# Substitutions in a minibinder against an AlpA family phage regulatory protein

The starting design was an 88-residue helical minibinder that rested its first and third helices against an AlpA family phage regulatory protein from a Rhodocyclaceae bacterium.

Target sequence: MKTKKQETAPPSAQPKSLRPRQVAELLGIGLSTVWVWAKRPGFPPARKIGPQVTVWDRDEVIAWRDAQVQQ

Starting binder: MSVEEEFDILIDRLDPDMSVLMAYVAQGGGSMPERTGDELERFVDEMDREASAIERANSNFSAKALSQIRDIRGMVSLMREIIEELRQ

Modelled complex:
Amino acid sequence: MKTKKQETAPPSAQPKSLRPRQVAELLGIGLSTVWVWAKRPGFPPARKIGPQVTVWDRDEVIAWRDAQVQQ
Amino acid sequence: MSVEEEFDILIDRLDPDMSVLMAYVAQGGGSMPERTGDELERFVDEMDREASAIERANSNFSAKALSQIRDIRGMVSLMREIIEELRQ
Repeated sequence: MKTKKQETAPPSAQPKSLRPRQVAELLGIGLSTVWVWAKRPGFPPARKIGPQVTVWDRDEVIAWRDAQVQQ
Repeated sequence: MSVEEEFDILIDRLDPDMSVLMAYVAQGGGSMPERTGDELERFVDEMDREASAIERANSNFSAKALSQIRDIRGMVSLMREIIEELRQ
């Protein structure tokens, strides 16, 4: 007997991968600031999904943001 | 085409080059070929000139266009800084 694929997946998940501009919008900062912070240790790692395409994981960016306000 | 669309095109052309630069940063810097650095510098200079031309040809920029100008200028400045760092 064949079973249907799982249809109870979460509601259309938030975009998992954010382009640099989307990271800027999420954090409320300038585009170049995203890249400045990307050079620093501790900022979420960027991922290359194509030869010249860099993205960040949305949940990692949010977790990083929330960790900055721990003070 | 609107000014905002022209600026979006330039921003979209800058992203791939920044991605290349950041890949070299992640590798420790010393691996970027001299020719690659030269090509990236020329592209950055071209983007800077194109953005300046759009700015000079127009006036009364929307808040969005002003934000785009700041983004382009910041990216150009940062890319130049990174290229210089990678060449050391």

Binder Met18, Met22, Met75 and Leu78 gathered around target Trp35. Binder Asp8 and Glu85 formed salt bridges with target Arg21 and Lys39, respectively. Below, residues belong to the binder unless marked as the target's. All structures and binding outcomes were computed, not measured.

## Asp8 to Asn and Ala23 to Val

The first step tried Asp8 to Asn with Ala23 to Val; predicted binding dropped sharply. Asn lacks the charge that paired with target Arg21, and Val adds bulk beside target Lys48. No reliable pose emerged, and the starting design remained the incumbent, or best so far.

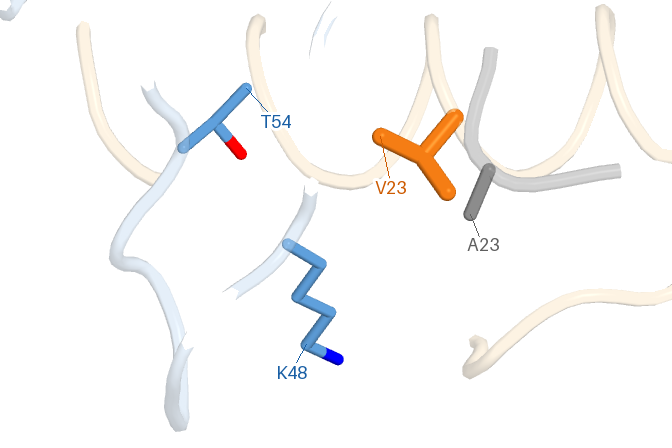
Ala23 to Val near target Lys48 and Thr54, with the old side chain gray, the new one orange and target residues blue. In every panel, a dashed line is a polar contact in that particular model; only those that persist from model to model count as bonds in the text.

## Ala23 to Asp and Leu78 to Phe

Ala23 to Asp with Leu78 to Phe was a predicted gain for binding. Asp23 added a salt bridge to target Lys48, which also gained a hydrogen bond from Ser19. The larger Phe78 still lay against target Trp35 and Val36 but reached target Lys39 too. Either substitution could have helped, and both were kept.

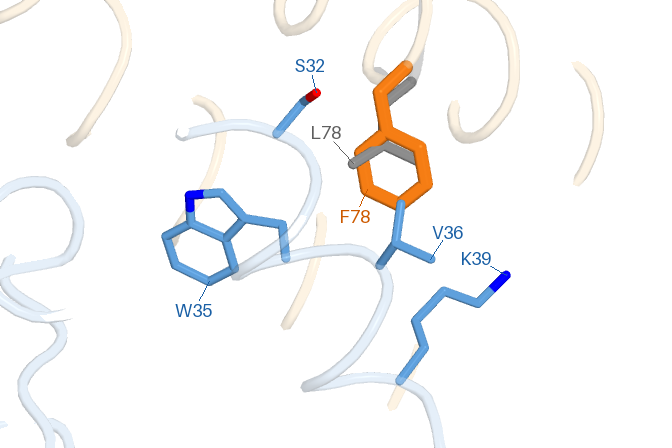
Leu78 to Phe beside target Trp35, Val36 and Lys39.

## Gly74 to Gln and Glu85 to Arg

With Gly74 to Gln and Glu85 to Arg in place, modelled binding was far weaker than the incumbent's. Gln may have crowded target Ser32, which Gly74 had grazed, while Arg85 may have repelled target Lys39. Without a dependable pose, both explanations stayed tentative.

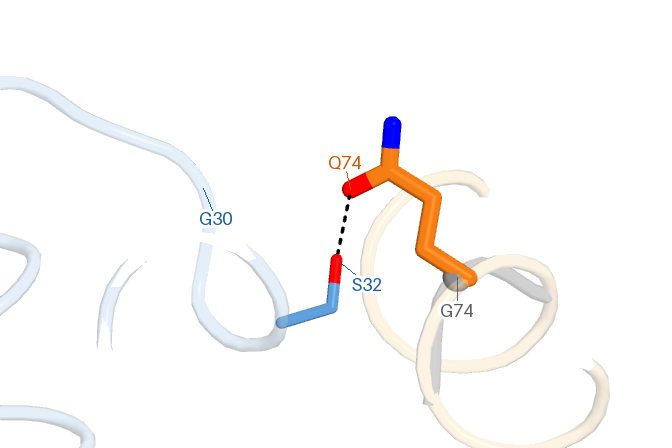
Gly74 to Gln near target Gly30 and Ser32.

## Asp15 to His and Ser19 to Tyr

Judged against the incumbent, Asp15 to His with Ser19 to Tyr greatly diminished predicted binding. Asp15 had touched target Pro20, and Ser19 had hydrogen-bonded to target Lys48 and Thr54. The rings may have been too bulky, though the variant's placement was uncertain.

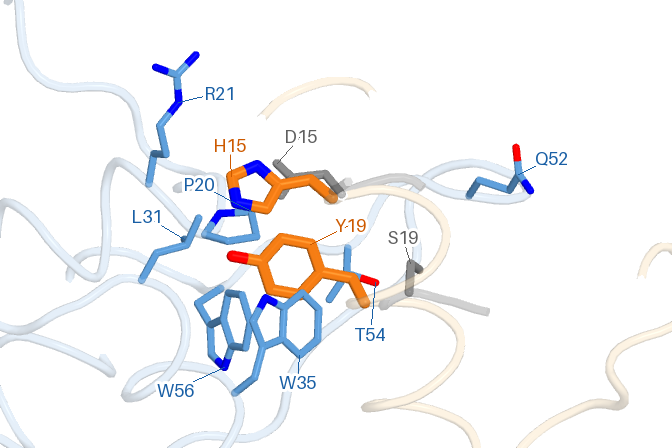
Ser19 to Tyr and Asp15 to His, overlaid on the earlier pose, near target Pro20, Trp35 and Thr54.

## Val20 to Trp and Asp71 to Ser

The variant carrying Val20 to Trp and Asp71 to Ser performed far worse in the model and had no convincing pose. Trp greatly enlarges a side chain that had met target Gln52. Ser may be too short to reproduce Asp71's hydrogen bond to the backbone of target Leu31.

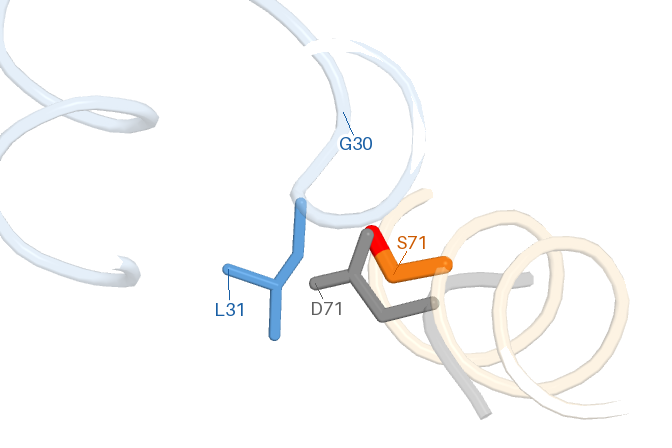
Asp71 to Ser beside target Gly30 and Leu31.

## Val25 to Glu and Met75 to Leu

This step tried Val25 to Glu with Met75 to Leu; computed binding fell steeply. Glu25 gained a salt bridge to target Lys39, but Leu75 lost target Ser32 and Trp35, retaining only target Leu31. Methionine's longer reach may have mattered more than the extra charge pair.

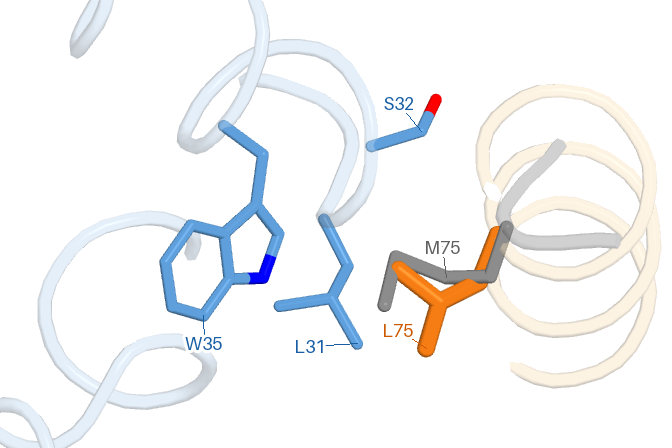
Met75 to Leu beside target Leu31, Ser32 and Trp35.

## Asp15 to Leu and Pro16 to Gly

Asp15 to Leu with Pro16 to Gly was a gain for modelled binding. Leu15 extended beyond target Pro20 to target Arg21, Leu31 and Trp35, plausibly burying more surface. Gly16 only brushed target Gln52, which gained a hydrogen bond from Asp17. Although Ile11, Val20 and Met75 lost some packing, this became the incumbent.

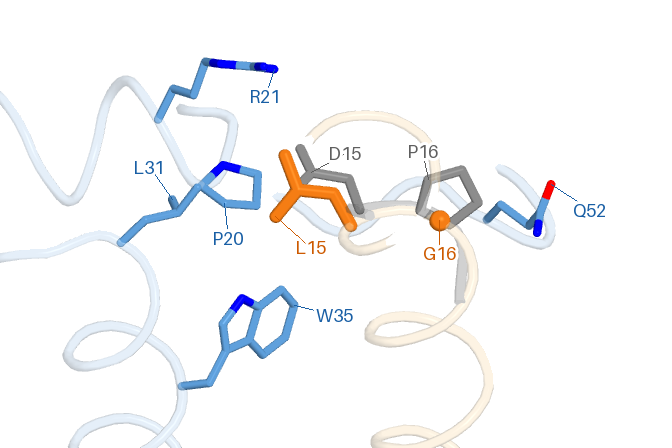
Asp15 to Leu and Pro16 to Gly near target Pro20, Arg21, Leu31, Trp35 and Gln52.

## Val20 to Tyr and Asp71 to Trp

With Val20 to Tyr and Asp71 to Trp, predicted binding was much weaker, and the binder could not be placed reliably. Val20 had only skimmed the target. Trp71 lacks the carboxylate that had bonded to the backbone of target Leu31, a possible cause.

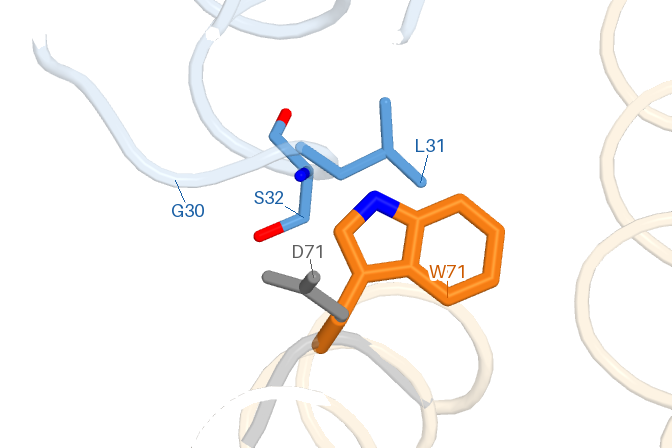
Asp71 to Trp, overlaid on the earlier pose, near target Gly30, Leu31 and Ser32.

## Gly16 to Asp and Val20 to Glu

Relative to the incumbent, Gly16 to Asp with Val20 to Glu conferred much poorer computed binding. Asp16 settled against target Gln52, but Asp17 lost its hydrogen bond there. Glu20 hardly reached target Lys48, and added packing by Asp23 apparently did not compensate.

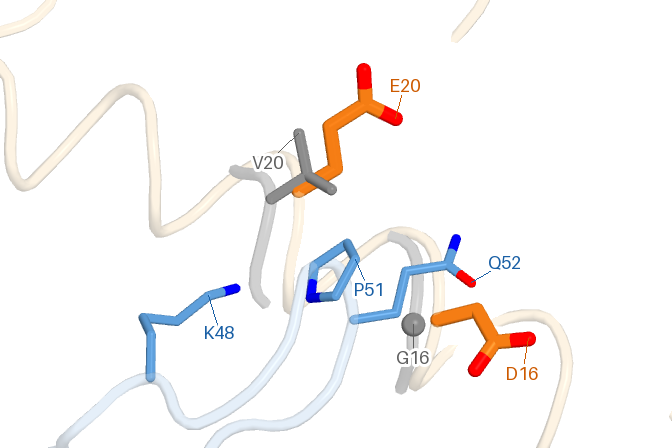
Val20 to Glu and Gly16 to Asp near target Lys48, Pro51 and Gln52.

## Asp12 to Glu and Glu85 to Lys

The Asp12 to Glu and Glu85 to Lys variant was predicted to perform far worse, with no trustworthy pose. Lengthening Asp12 could have disturbed its salt bridge to target Arg21, while Lys85 reversed the charge that had complemented target Lys39.

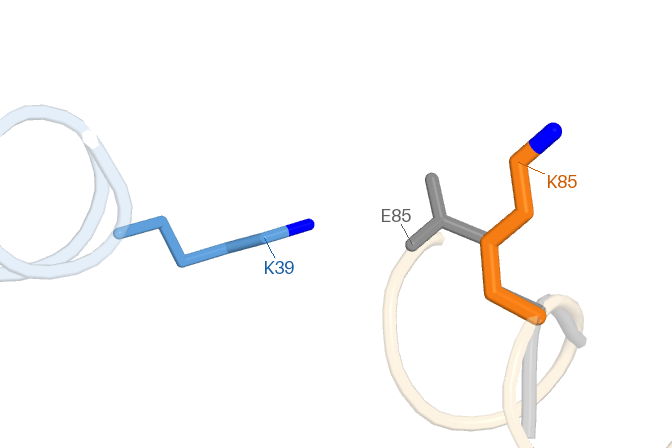
Glu85 to Lys, overlaid on the earlier pose, beside target Lys39.

## Met22 to Thr and Asp23 to Ser

This step tried Met22 to Thr with Asp23 to Ser; modelled binding dropped heavily, and the pose was unresolved. Thr probably could not span target Trp35 and Lys39 as Met22 had, and neutral Ser cannot form a salt bridge with target Lys48.

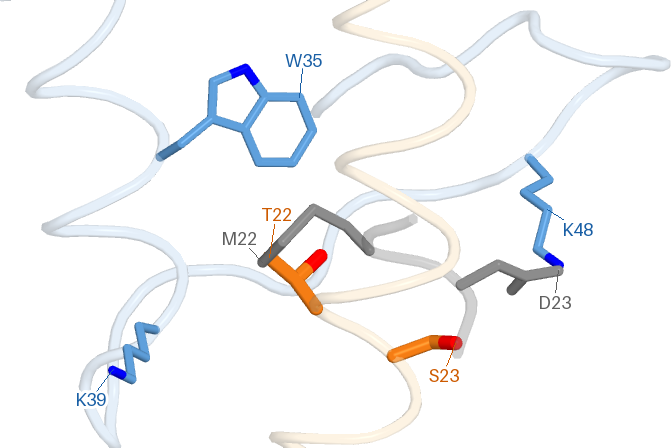
Met22 to Thr and Asp23 to Ser near target Trp35, Lys39 and Lys48.

## Phe78 to Lys and Ile82 to Leu

Phe78 to Lys with Ile82 to Leu was a large predicted loss. Phe78 had covered target Trp35 and Val36, and both original residues had leaned on target Lys39. A positive charge seemed ill suited to that patch, although no firm pose was available to check.

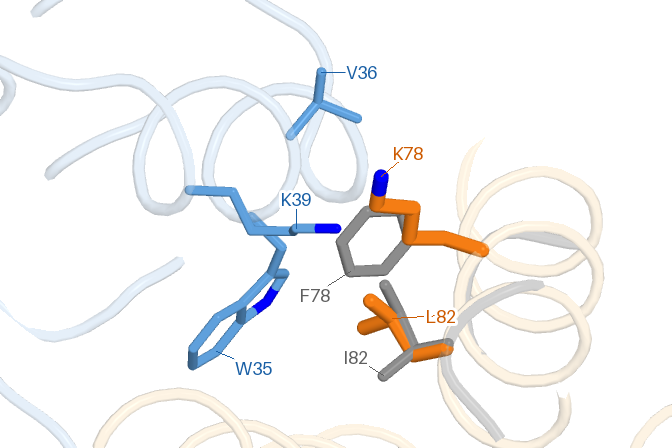
Phe78 to Lys and Ile82 to Leu, overlaid on the earlier pose, near target Trp35, Val36 and Lys39.

## Ser19 to Tyr and Met75 to Phe

With Ser19 to Tyr and Met75 to Phe in place, computed binding was far weaker. Both rings reached target Trp35, but position 19 lost its hydrogen bonds to target Lys48 and Thr54. Asp17 lost its bond to target Gln52, and Leu15 left target Pro20. The new packing apparently could not replace those contacts.

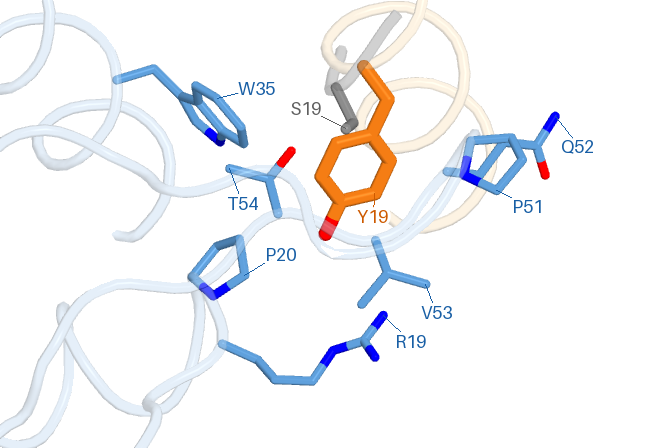
Ser19 to Tyr among target Pro20, Trp35, Gln52 and Thr54.

## Leu15 to Asn and Glu39 to Arg

Judged against the incumbent, Leu15 to Asn with Glu39 to Arg improved predicted binding, and both were carried forward. Asn15 gave up target Arg21, stayed against target Pro20 and Leu31, and hydrogen-bonded to target Trp35. Ser19 gained a bond to the backbone of target Pro51, while Val25 met target Lys39 and Met75 regained target Trp35. Binder position 39 had no consistent contact either way, making Asn15 the likelier, though unproven, contributor.

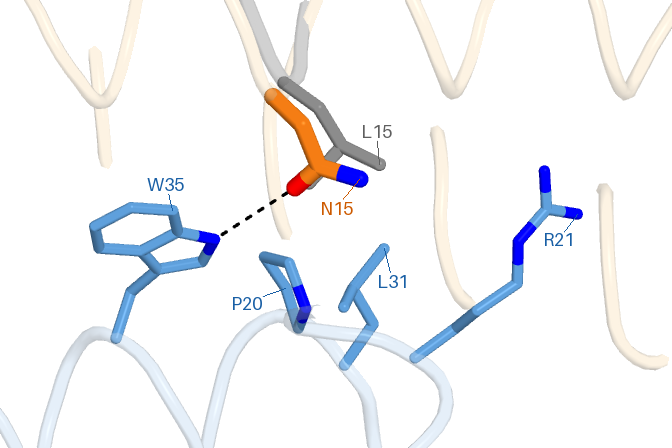
Leu15 to Asn among target Pro20, Arg21, Leu31 and Trp35.

## Glu6 to Gln and Asp17 to Gln

The Glu6 to Gln and Asp17 to Gln variant performed on par with the incumbent in the model and was not adopted. Position 6 made no lasting contact. Gln17 lost the hydrogen bond to target Gln52, suggesting that this bond was dispensable here.

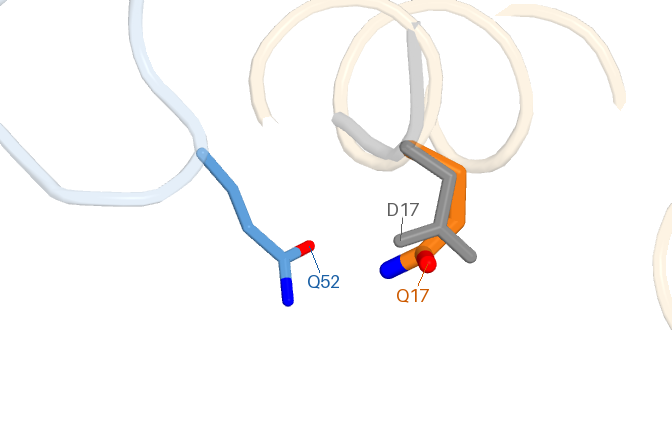
Asp17 to Gln beside target Gln52.

## Gly16 to Asp and Val20 to Glu, alongside Asn15

Gly16 to Asp with Val20 to Glu was tried on the newer incumbent; predicted binding again fell sharply. Asp16 pressed on target Gln52, Glu20 made little contact, and Ser19 lost its bond to target Pro51. Clustering acids around Asp17 may have shifted this stretch of helix.

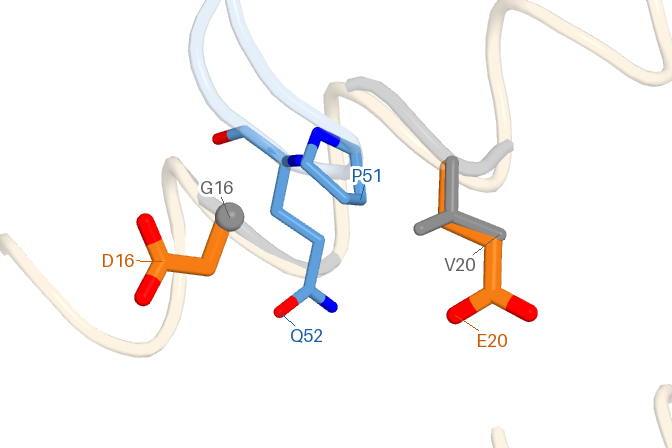
Val20 to Glu and Gly16 to Asp near target Pro51 and Gln52.

## Asn15 to Asp and Val76 to Ile

Asn15 to Asp with Val76 to Ile was a loss for modelled binding. Asp15 kept the hydrogen bond to target Trp35 but left target Leu31, perhaps because charge suits that nonpolar neighbor poorly. Ser19's bond to target Pro51 and Val25's contact with target Lys39 also vanished. Neither residue at position 76 steadily touched the target.

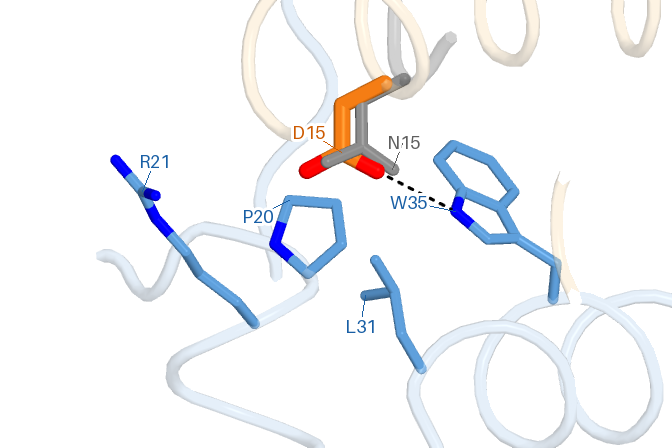
Asn15 to Asp among target Pro20, Arg21, Leu31 and Trp35.

## What this target wants from a binder

The best design carried Asp15 to Asn, Pro16 to Gly, Ala23 to Asp, Glu39 to Arg and Leu78 to Phe. It was predicted to bind far better than the start, with a confidently modelled interface.

Final binder: MSVEEEFDILIDRLNGDMSVLMDYVAQGGGSMPERTGDRLERFVDEMDREASAIERANSNFSAKALSQIRDIRGMVSFMREIIEELRQ

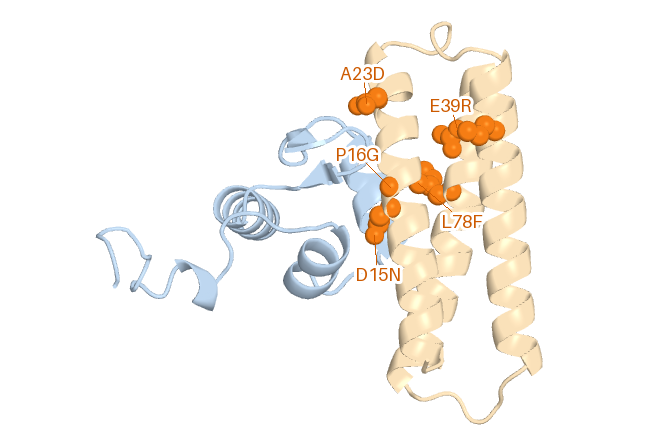
The final complex, with the target pale blue, the binder pale orange and side chains that differ from the start as orange spheres.

The predictions favored nonpolar cover around target Trp35 from Met18, Met22, Met75 and Phe78, with Ile82 against target Lys39. Beside that patch they favored compact hydrogen-bonding groups: neutral Asn15 at target Trp35, Ser19 at target Lys48, Pro51 and Thr54, and Asp71 at the backbone of target Leu31. Acids matched the surrounding positive charges, with Asp8 and Asp12 facing target Arg21, Asp23 facing target Lys48, and Glu85 facing target Lys39.

Because substitutions came in pairs, single-position preferences remain inferences. With that caveat, the predictions favored avoiding positive charge at 78 or 85, large rings at 19 or 20, paired acids at 16 and 20, and replacement of Met22, Asp71 or Met75.